Q: A tryptophan in a loop of the target meets several side chains of the binder's third helix. The target is a RimI-like ribosomal protein S18 acetylase from Microvirga, and its partner is a 69-residue minibinder.

Target: MTLDLRPASSGDYTFALKLYLETIKPLAKVWDDWNDEEQAARFRSLWRPQDTWIVTLSERNIGWLEFRRTADEIFLKQLYIDPAHQRYGIGSRVLERIFKEHAGMAKSIALFVLRNNSALSFYKRHGFNIVREISSTFVMRRALERVI

Starting binder: SSEEELENFIEELKGLVEKYKDRPLARKAAEELLKEQQQILKEGEAEFFSVGFFFLALLMISKAYKKEQ

Predicted structure:
Amino acid sequence: MTLDLRPASSGDYTFALKLYLETIKPLAKVWDDWNDEEQAARFRSLWRPQDTWIVTLSERNIGWLEFRRTADEIFLKQLYIDPAHQRYGIGSRVLERIFKEHAGMAKSIALFVLRNNSALSFYKRHGFNIVREISSTFVMRRALERVI
Amino acid sequence: SSEEELENFIEELKGLVEKYKDRPLARKAAEELLKEQQQILKEGEAEFFSVGFFFLALLMISKAYKKEQ
């Protein structure tokens, strides 16, 4: 099965929103004020397809990610993989592809992780290190290989 | 811009501090996040901001509120 990253377009909005809501809703089970419409409205106001890539497996949409590059650093803002595909190391393959494709174009990739988020161990396994702690938030960074 | 998005989140956090003035744990969580996000904005690091981060931060406050019930 072929894993690929393609640029998102406005036509990907419904897929991206659906996966986002499916991902966050189980985390919010203890949230007395949970409202699907409110979360969808917040997603809509922050939707940036120009910074978004769709993860495909044999041309089927199975995830999406958002990142932005400034001069020499990539900021990985979000990464979502369909739960049915999370047991196949897809997130790892996506990260490794980003590292390879952006080596030589940027010096590093960085992200935020909240202190209690289980994603912390995932990013550590992929060479990210905690470089700063801001109260509840870790800034994690990984160098990208220089292309000679 | 990511700066404008973070500024809007900061304003929402200020509202939550007032909303939870009589809920010590939720108020404290909101106040700590507010100071943190203001520092992030001041240091020019708004590029990390996302809807996913927004949600997780609000979830942290909601969990603090729940512990007071």

What kind of evidence is there?

A: The structures and binding changes alike are computed predictions, not observations. Each variant mutates the incumbent, the best binder so far, and is compared with it.

Q: The binder's Ile40, in helix 2, rests on target Phe112 and Ile134. In helix 3, its Gly52 backbone hydrogen-bonds to target Gln78, and its Ala57 grazes Leu114. Does I40Y/G52V/A57F sacrifice binding strength?

A: Yes, predicted strength drops sharply, and no reliable pose emerges. All three side chains grow, so crowding is plausible, but none can be singled out.

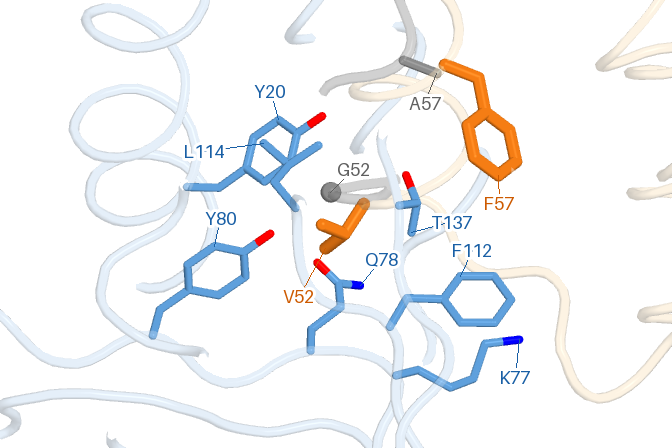
G52V and A57F near target Gln78 and Leu114, with old side chains gray, new ones orange and target residues blue. These views use one predicted model apiece and draw its polar contacts as dashes; the discussion ignores those that don't recur across predictions.

Q: The binder's Phe55, in helix 3, nestles among target Ile24, Leu27, Ala28, Trp34 and that loop tryptophan, Trp31. Would F55W mature affinity?

A: No, it erodes predicted affinity. The binder's placement is uncertain; the larger ring may not fit this hydrophobic pocket.

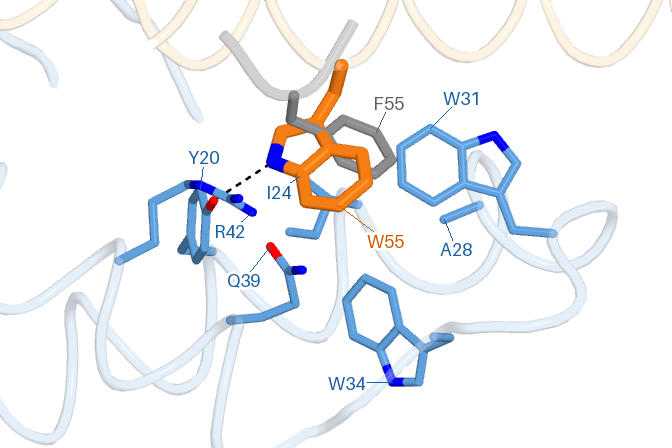
F55W among target Ile24, Trp31 and Trp34.

Q: Glu47, in the binder's loop before helix 3, touches target Phe75 and pairs with Arg68, while its Phe54 lies against target Arg42. Is E47Q/F54Q predicted to bind more strongly?

A: Yes, far more strongly in the model, and it becomes the incumbent. Gln47 keeps Phe75 but loses the salt bridge, and Gln54 hydrogen-bonds to Arg42. A polar partner may suit that arginine better, though the mutations come together here.

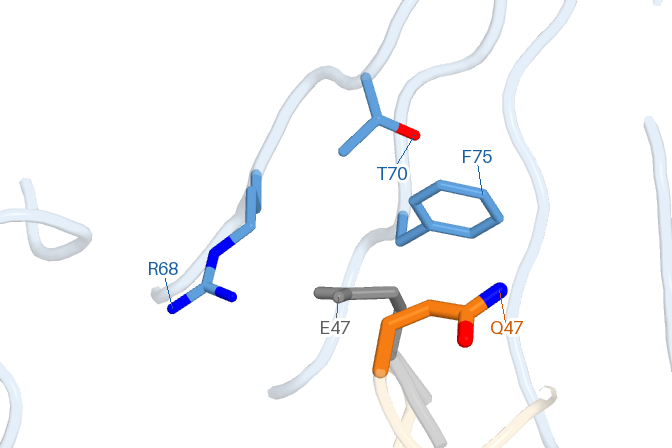
E47Q beside target Arg68 and Phe75.

Q: The binder's Glu36, in helix 2, hydrogen-bonds to target Ser136 and Thr137. Its Ile40 contacts Phe112 and Ile134, and its loop residue Glu45 now only brushes Phe112 and Arg132. Does E36N/I40L/E45Q sacrifice strength?

A: No, predicted strength is preserved, and the incumbent stays. Asn36 bonds to target Thr137 and the Ile134 backbone, Leu40 packs as before, and Gln45 has no lasting partner. Similar chemistry seems to suffice.

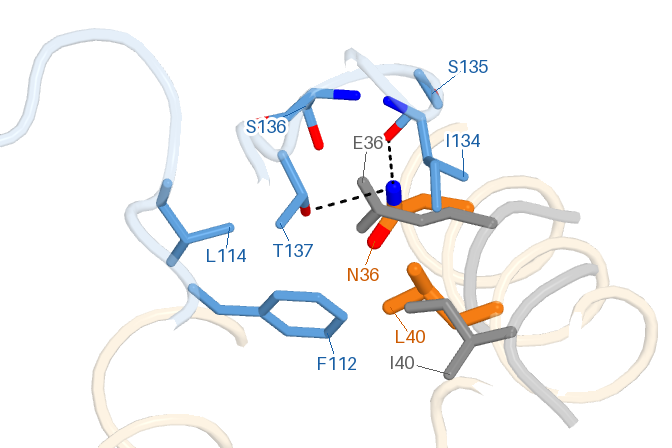
E36N and I40L near target Phe112, Ile134 and Thr137.

Q: In the binder's loop, Phe49 leans on target Leu46 and bonds through its backbone to Lys77. Would F49D count as affinity-maturing?

A: No, computed affinity falls. The backbone bond survives, but the Leu46 contact goes, probably because a short, charged side chain cannot cover a leucine.

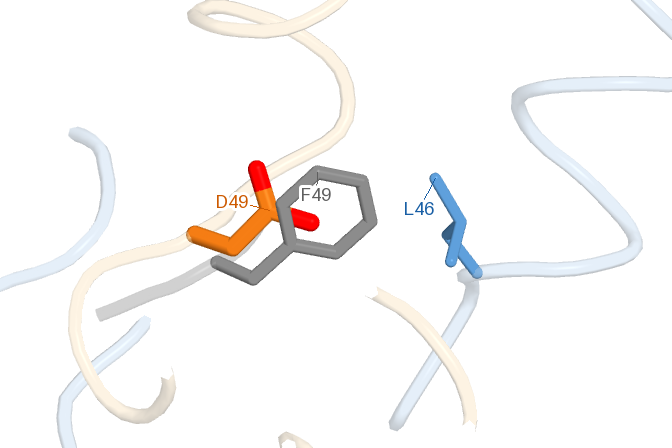
F49D next to target Leu46.

Q: The binder's Glu5, in helix 1, touches target Leu46 and pairs with Arg48, and its Phe55 fills the hydrophobic pocket. Should E5R/F55A bind more strongly?

A: No, it is predicted to bind far more weakly. Arg5 bonds to the Leu46 backbone but puts positive charge beside Arg48, and Ala55 hardly reaches the pocket walls. Repulsion and lost packing could both contribute.

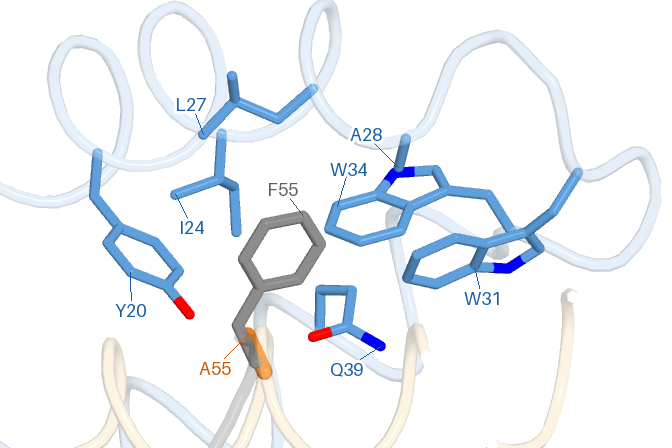
F55A among target Ile24, Leu27 and Trp31.

Q: Leu58, in binder helix 3, sits against target Trp31. Does L58V cost binding strength?

A: Yes, the predicted loss is large. Val58 still touches Trp31, and although binder Gln54 stops packing against Arg42, the contacts hardly explain so much. Valine's poorer fit in helices may matter.

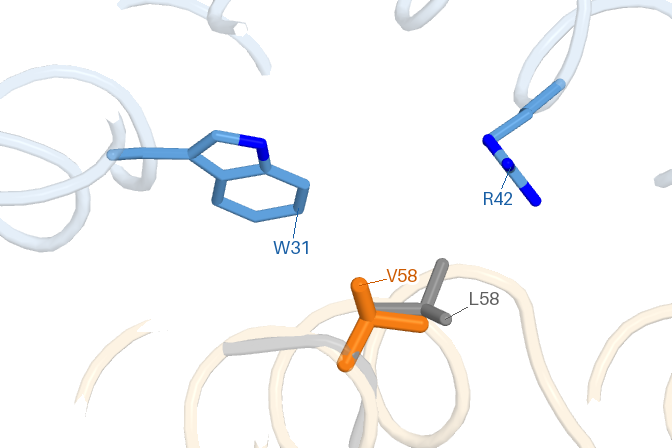
L58V near target Trp31 and Arg42.

Q: In the same helix, Phe53 contacts target Phe112, Leu114 and Thr137. Would F53Y mature affinity?

A: Yes, modelled affinity improves, making this the incumbent. The ring stays on Phe112 and Leu114, and a new hydrogen bond to Thr137 likely explains the gain.

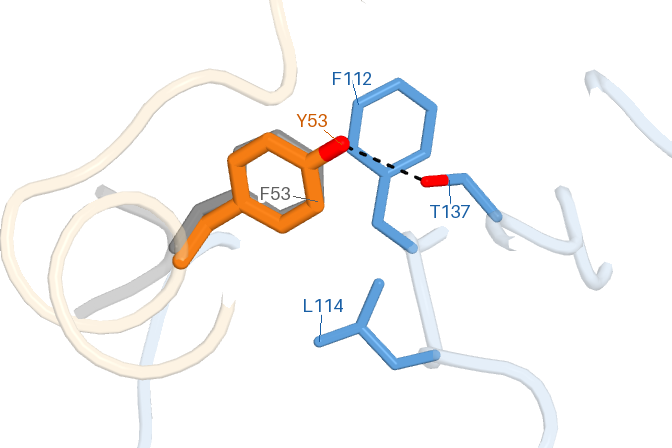
F53Y with target Phe112, Leu114 and Thr137.

Q: The binder's Glu36 holds target Ile134 through Thr137. In helix 3, its Val51 meets target Tyr20, Arg42, Phe43 and Leu46, and its Leu56 meets Leu114. Is E36H/V51K/L56E expected to bind more tightly?

A: No, much more weakly, by prediction. His36 only touches Ser135, losing the hydrogen bonds. Lys51 finds a salt bridge to target Glu66, and Glu56 stays on Leu114, but placing charges against hydrophobic surfaces is probably costly.

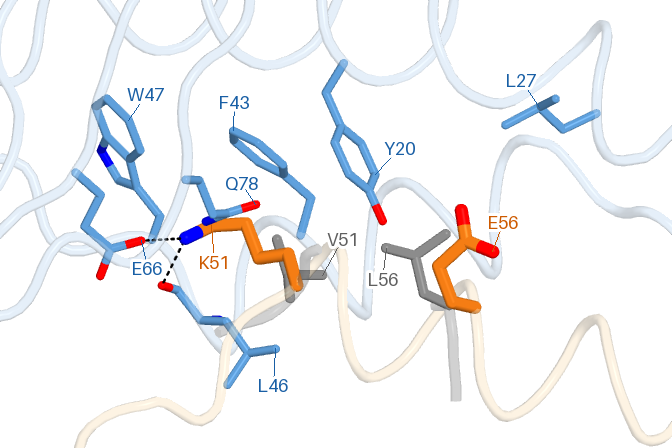
V51K and L56E with target Tyr20, Phe43 and Glu66.

Q: The binder's loop residue Phe48 lies on the target's strands at Phe75, Ala110, Leu111, Phe112 and Val139. Does F48L sacrifice strength?

A: No, computed strength holds, and the incumbent is unchanged. Leucine retains Phe75, Leu111 and Phe112, apparently enough of the patch.

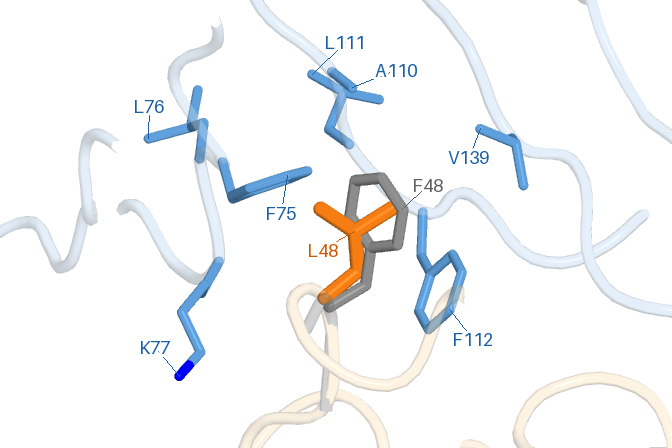
F48L against target Phe75, Leu111 and Phe112.

Q: The binder's Glu5 and Glu45 currently pair with target Arg48 and Arg132 respectively, and Phe48 covers that same patch. Would E5D/E45Y/F48L be affinity-maturing?

A: Yes, predicted affinity rises, and all three mutations carry forward. Asp5 keeps the salt bridge, Leu48 occupies the patch, and Tyr45 spreads over target Phe112, Arg132, Ile134 and Val139. With F48L neutral alone, tyrosine's packing is a plausible cause, but it is not isolated.

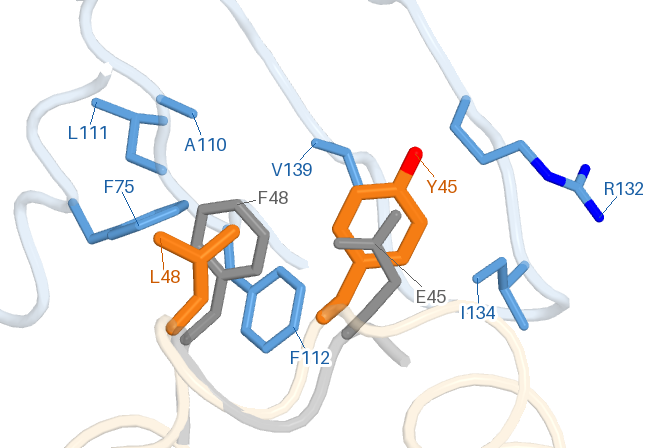
F48L and E45Y near target Phe75, Phe112 and Arg132.

Q: The binder's Gln54 bonds to target Arg42, its Phe55 occupies the pocket, and its Leu56 touches Leu114. Is Q54D/F55Y/L56F predicted to bind more strongly?

A: No, modelled binding is far weaker, although Asp54 forms a salt bridge with Arg42 and Phe56 adds target Leu27. Tyr55 bonds to the Ile24 and Ala28 backbones but loses both target tryptophans. Its hydroxyl may misplace the ring, though the other mutations could share the blame.

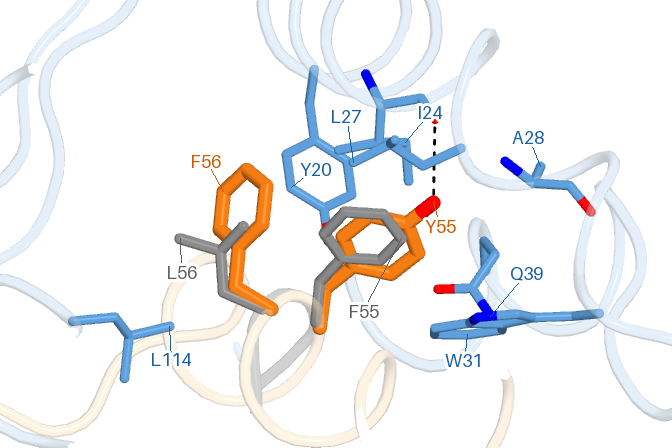
F55Y and L56F near target Ile24, Ala28 and Leu114.

Q: The binder's Leu48 sits on the strand patch, its Phe49 on target Leu46, and its Leu58 on Trp31. Does L48Y/F49Q/L58F sacrifice strength?

A: Yes, predicted strength declines. Tyr48 gains a hydrogen bond to target Arg141 and Phe58 adds Arg42, but Gln49 leaves Leu46. That echoes F49D and may be part of the cost.

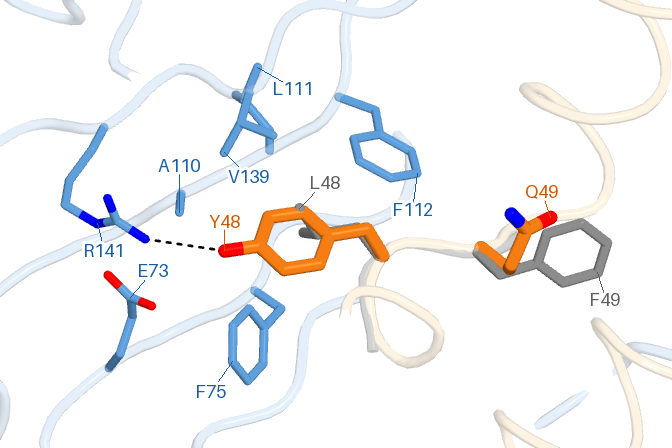
L48Y and F49Q with target Phe75, Phe112 and Arg141.

Q: The binder's Leu48 touches target Phe75 and Ala110 through Phe112. Would L48M mature affinity?

A: No, computed affinity stays flat, so leucine remains. Methionine also reaches Val139, but the patch seems to accept various hydrophobic shapes.

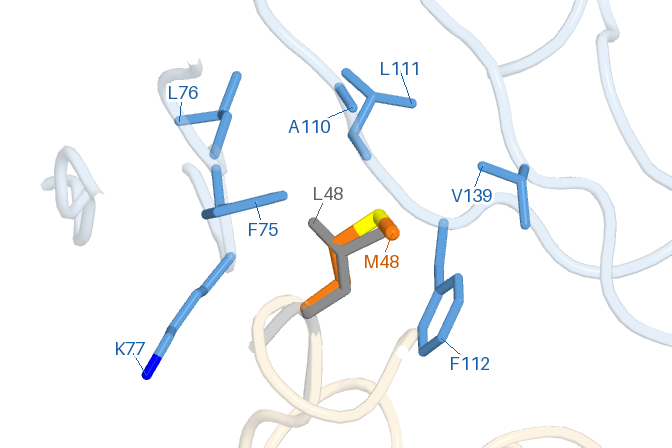
L48M beside target Phe75, Phe112 and Val139.

Q: Glu43, in binder helix 2, forms a salt bridge with target Arg132. Should E43Q bind more strongly?

A: No, it is predicted to be comparable and is not kept. Gln43 only skims Arg132 and Ile134, suggesting the bridge adds little.

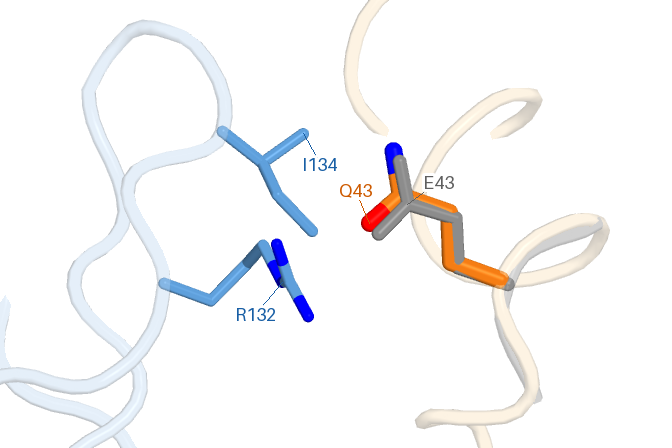
E43Q near target Arg132 and Ile134.

Q: Lys63, in binder helix 3, rests on target Val30. Does K63Y give up strength?

A: No, modelled strength is preserved, and the incumbent stands. Tyrosine touches the same valine, so its ring apparently offers nothing extra.

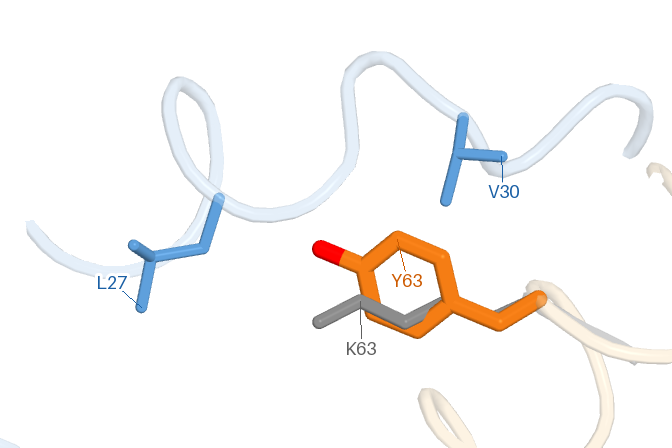
K63Y beside target Leu27 and Val30.

Q: The binder's Gln47 now hydrogen-bonds to target Thr70 and touches Phe75. Would reverting it, with Q47E, mature affinity?

A: No, predicted affinity stays level, and glutamine is retained. Glu47 trades the Thr70 bond for the Arg68 salt bridge. This suggests F54Q drove the earlier paired gain, although the surrounding sequence has since changed.

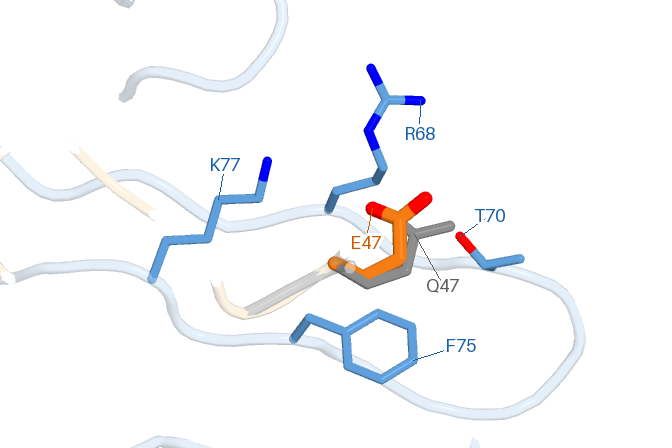
Q47E with target Arg68, Thr70 and Phe75.

Q: Which design is best overall?

A: The incumbent carrying E5D/E45Y/E47Q/F48L/F53Y/F54Q, which has a confidently modelled interface and is predicted to bind far better than the start.

Its sequence: SSEEDLENFIEELKGLVEKYKDRPLARKAAEELLKEQQQILKEGYAQLFSVGYQFLALLMISKAYKKEQ

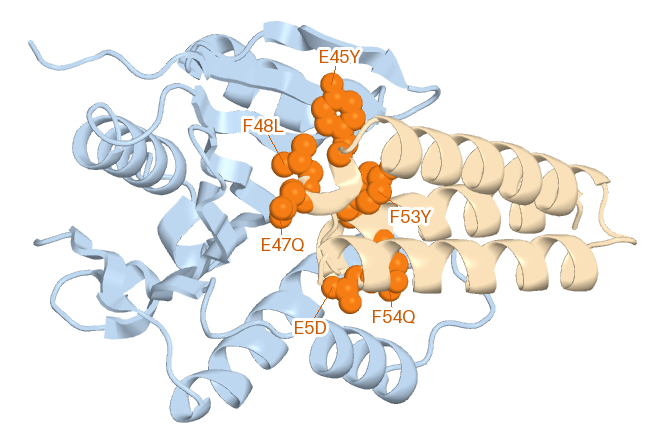
The final complex, target pale blue and binder pale orange, with side chains that differ from the start as orange spheres.

Q: What does this target want from a binder?

A: The predictions favor a closely fitted hydrophobic face on helix 3, with Phe55 in the pocket and Leu58 against target Trp31. Keeping Val51, Gly52 and Leu56 looks prudent, though that evidence comes from combined mutations. Beside them, they favor hydrogen-bonding side chains: Tyr53 toward target Thr137 and probably Gln54 toward Arg42.

In the binder's loop, they favor Phe49 on target Leu46, probably tyrosine at 45, and leucine, phenylalanine or methionine at 48. Binder positions 43, 47 and 63 tolerate the alternatives tried. The predictions argue against resizing Phe55, valine at 58, polar residues at 49 and, less certainly, charge or extra bulk on the hydrophobic face, even where a new salt bridge forms.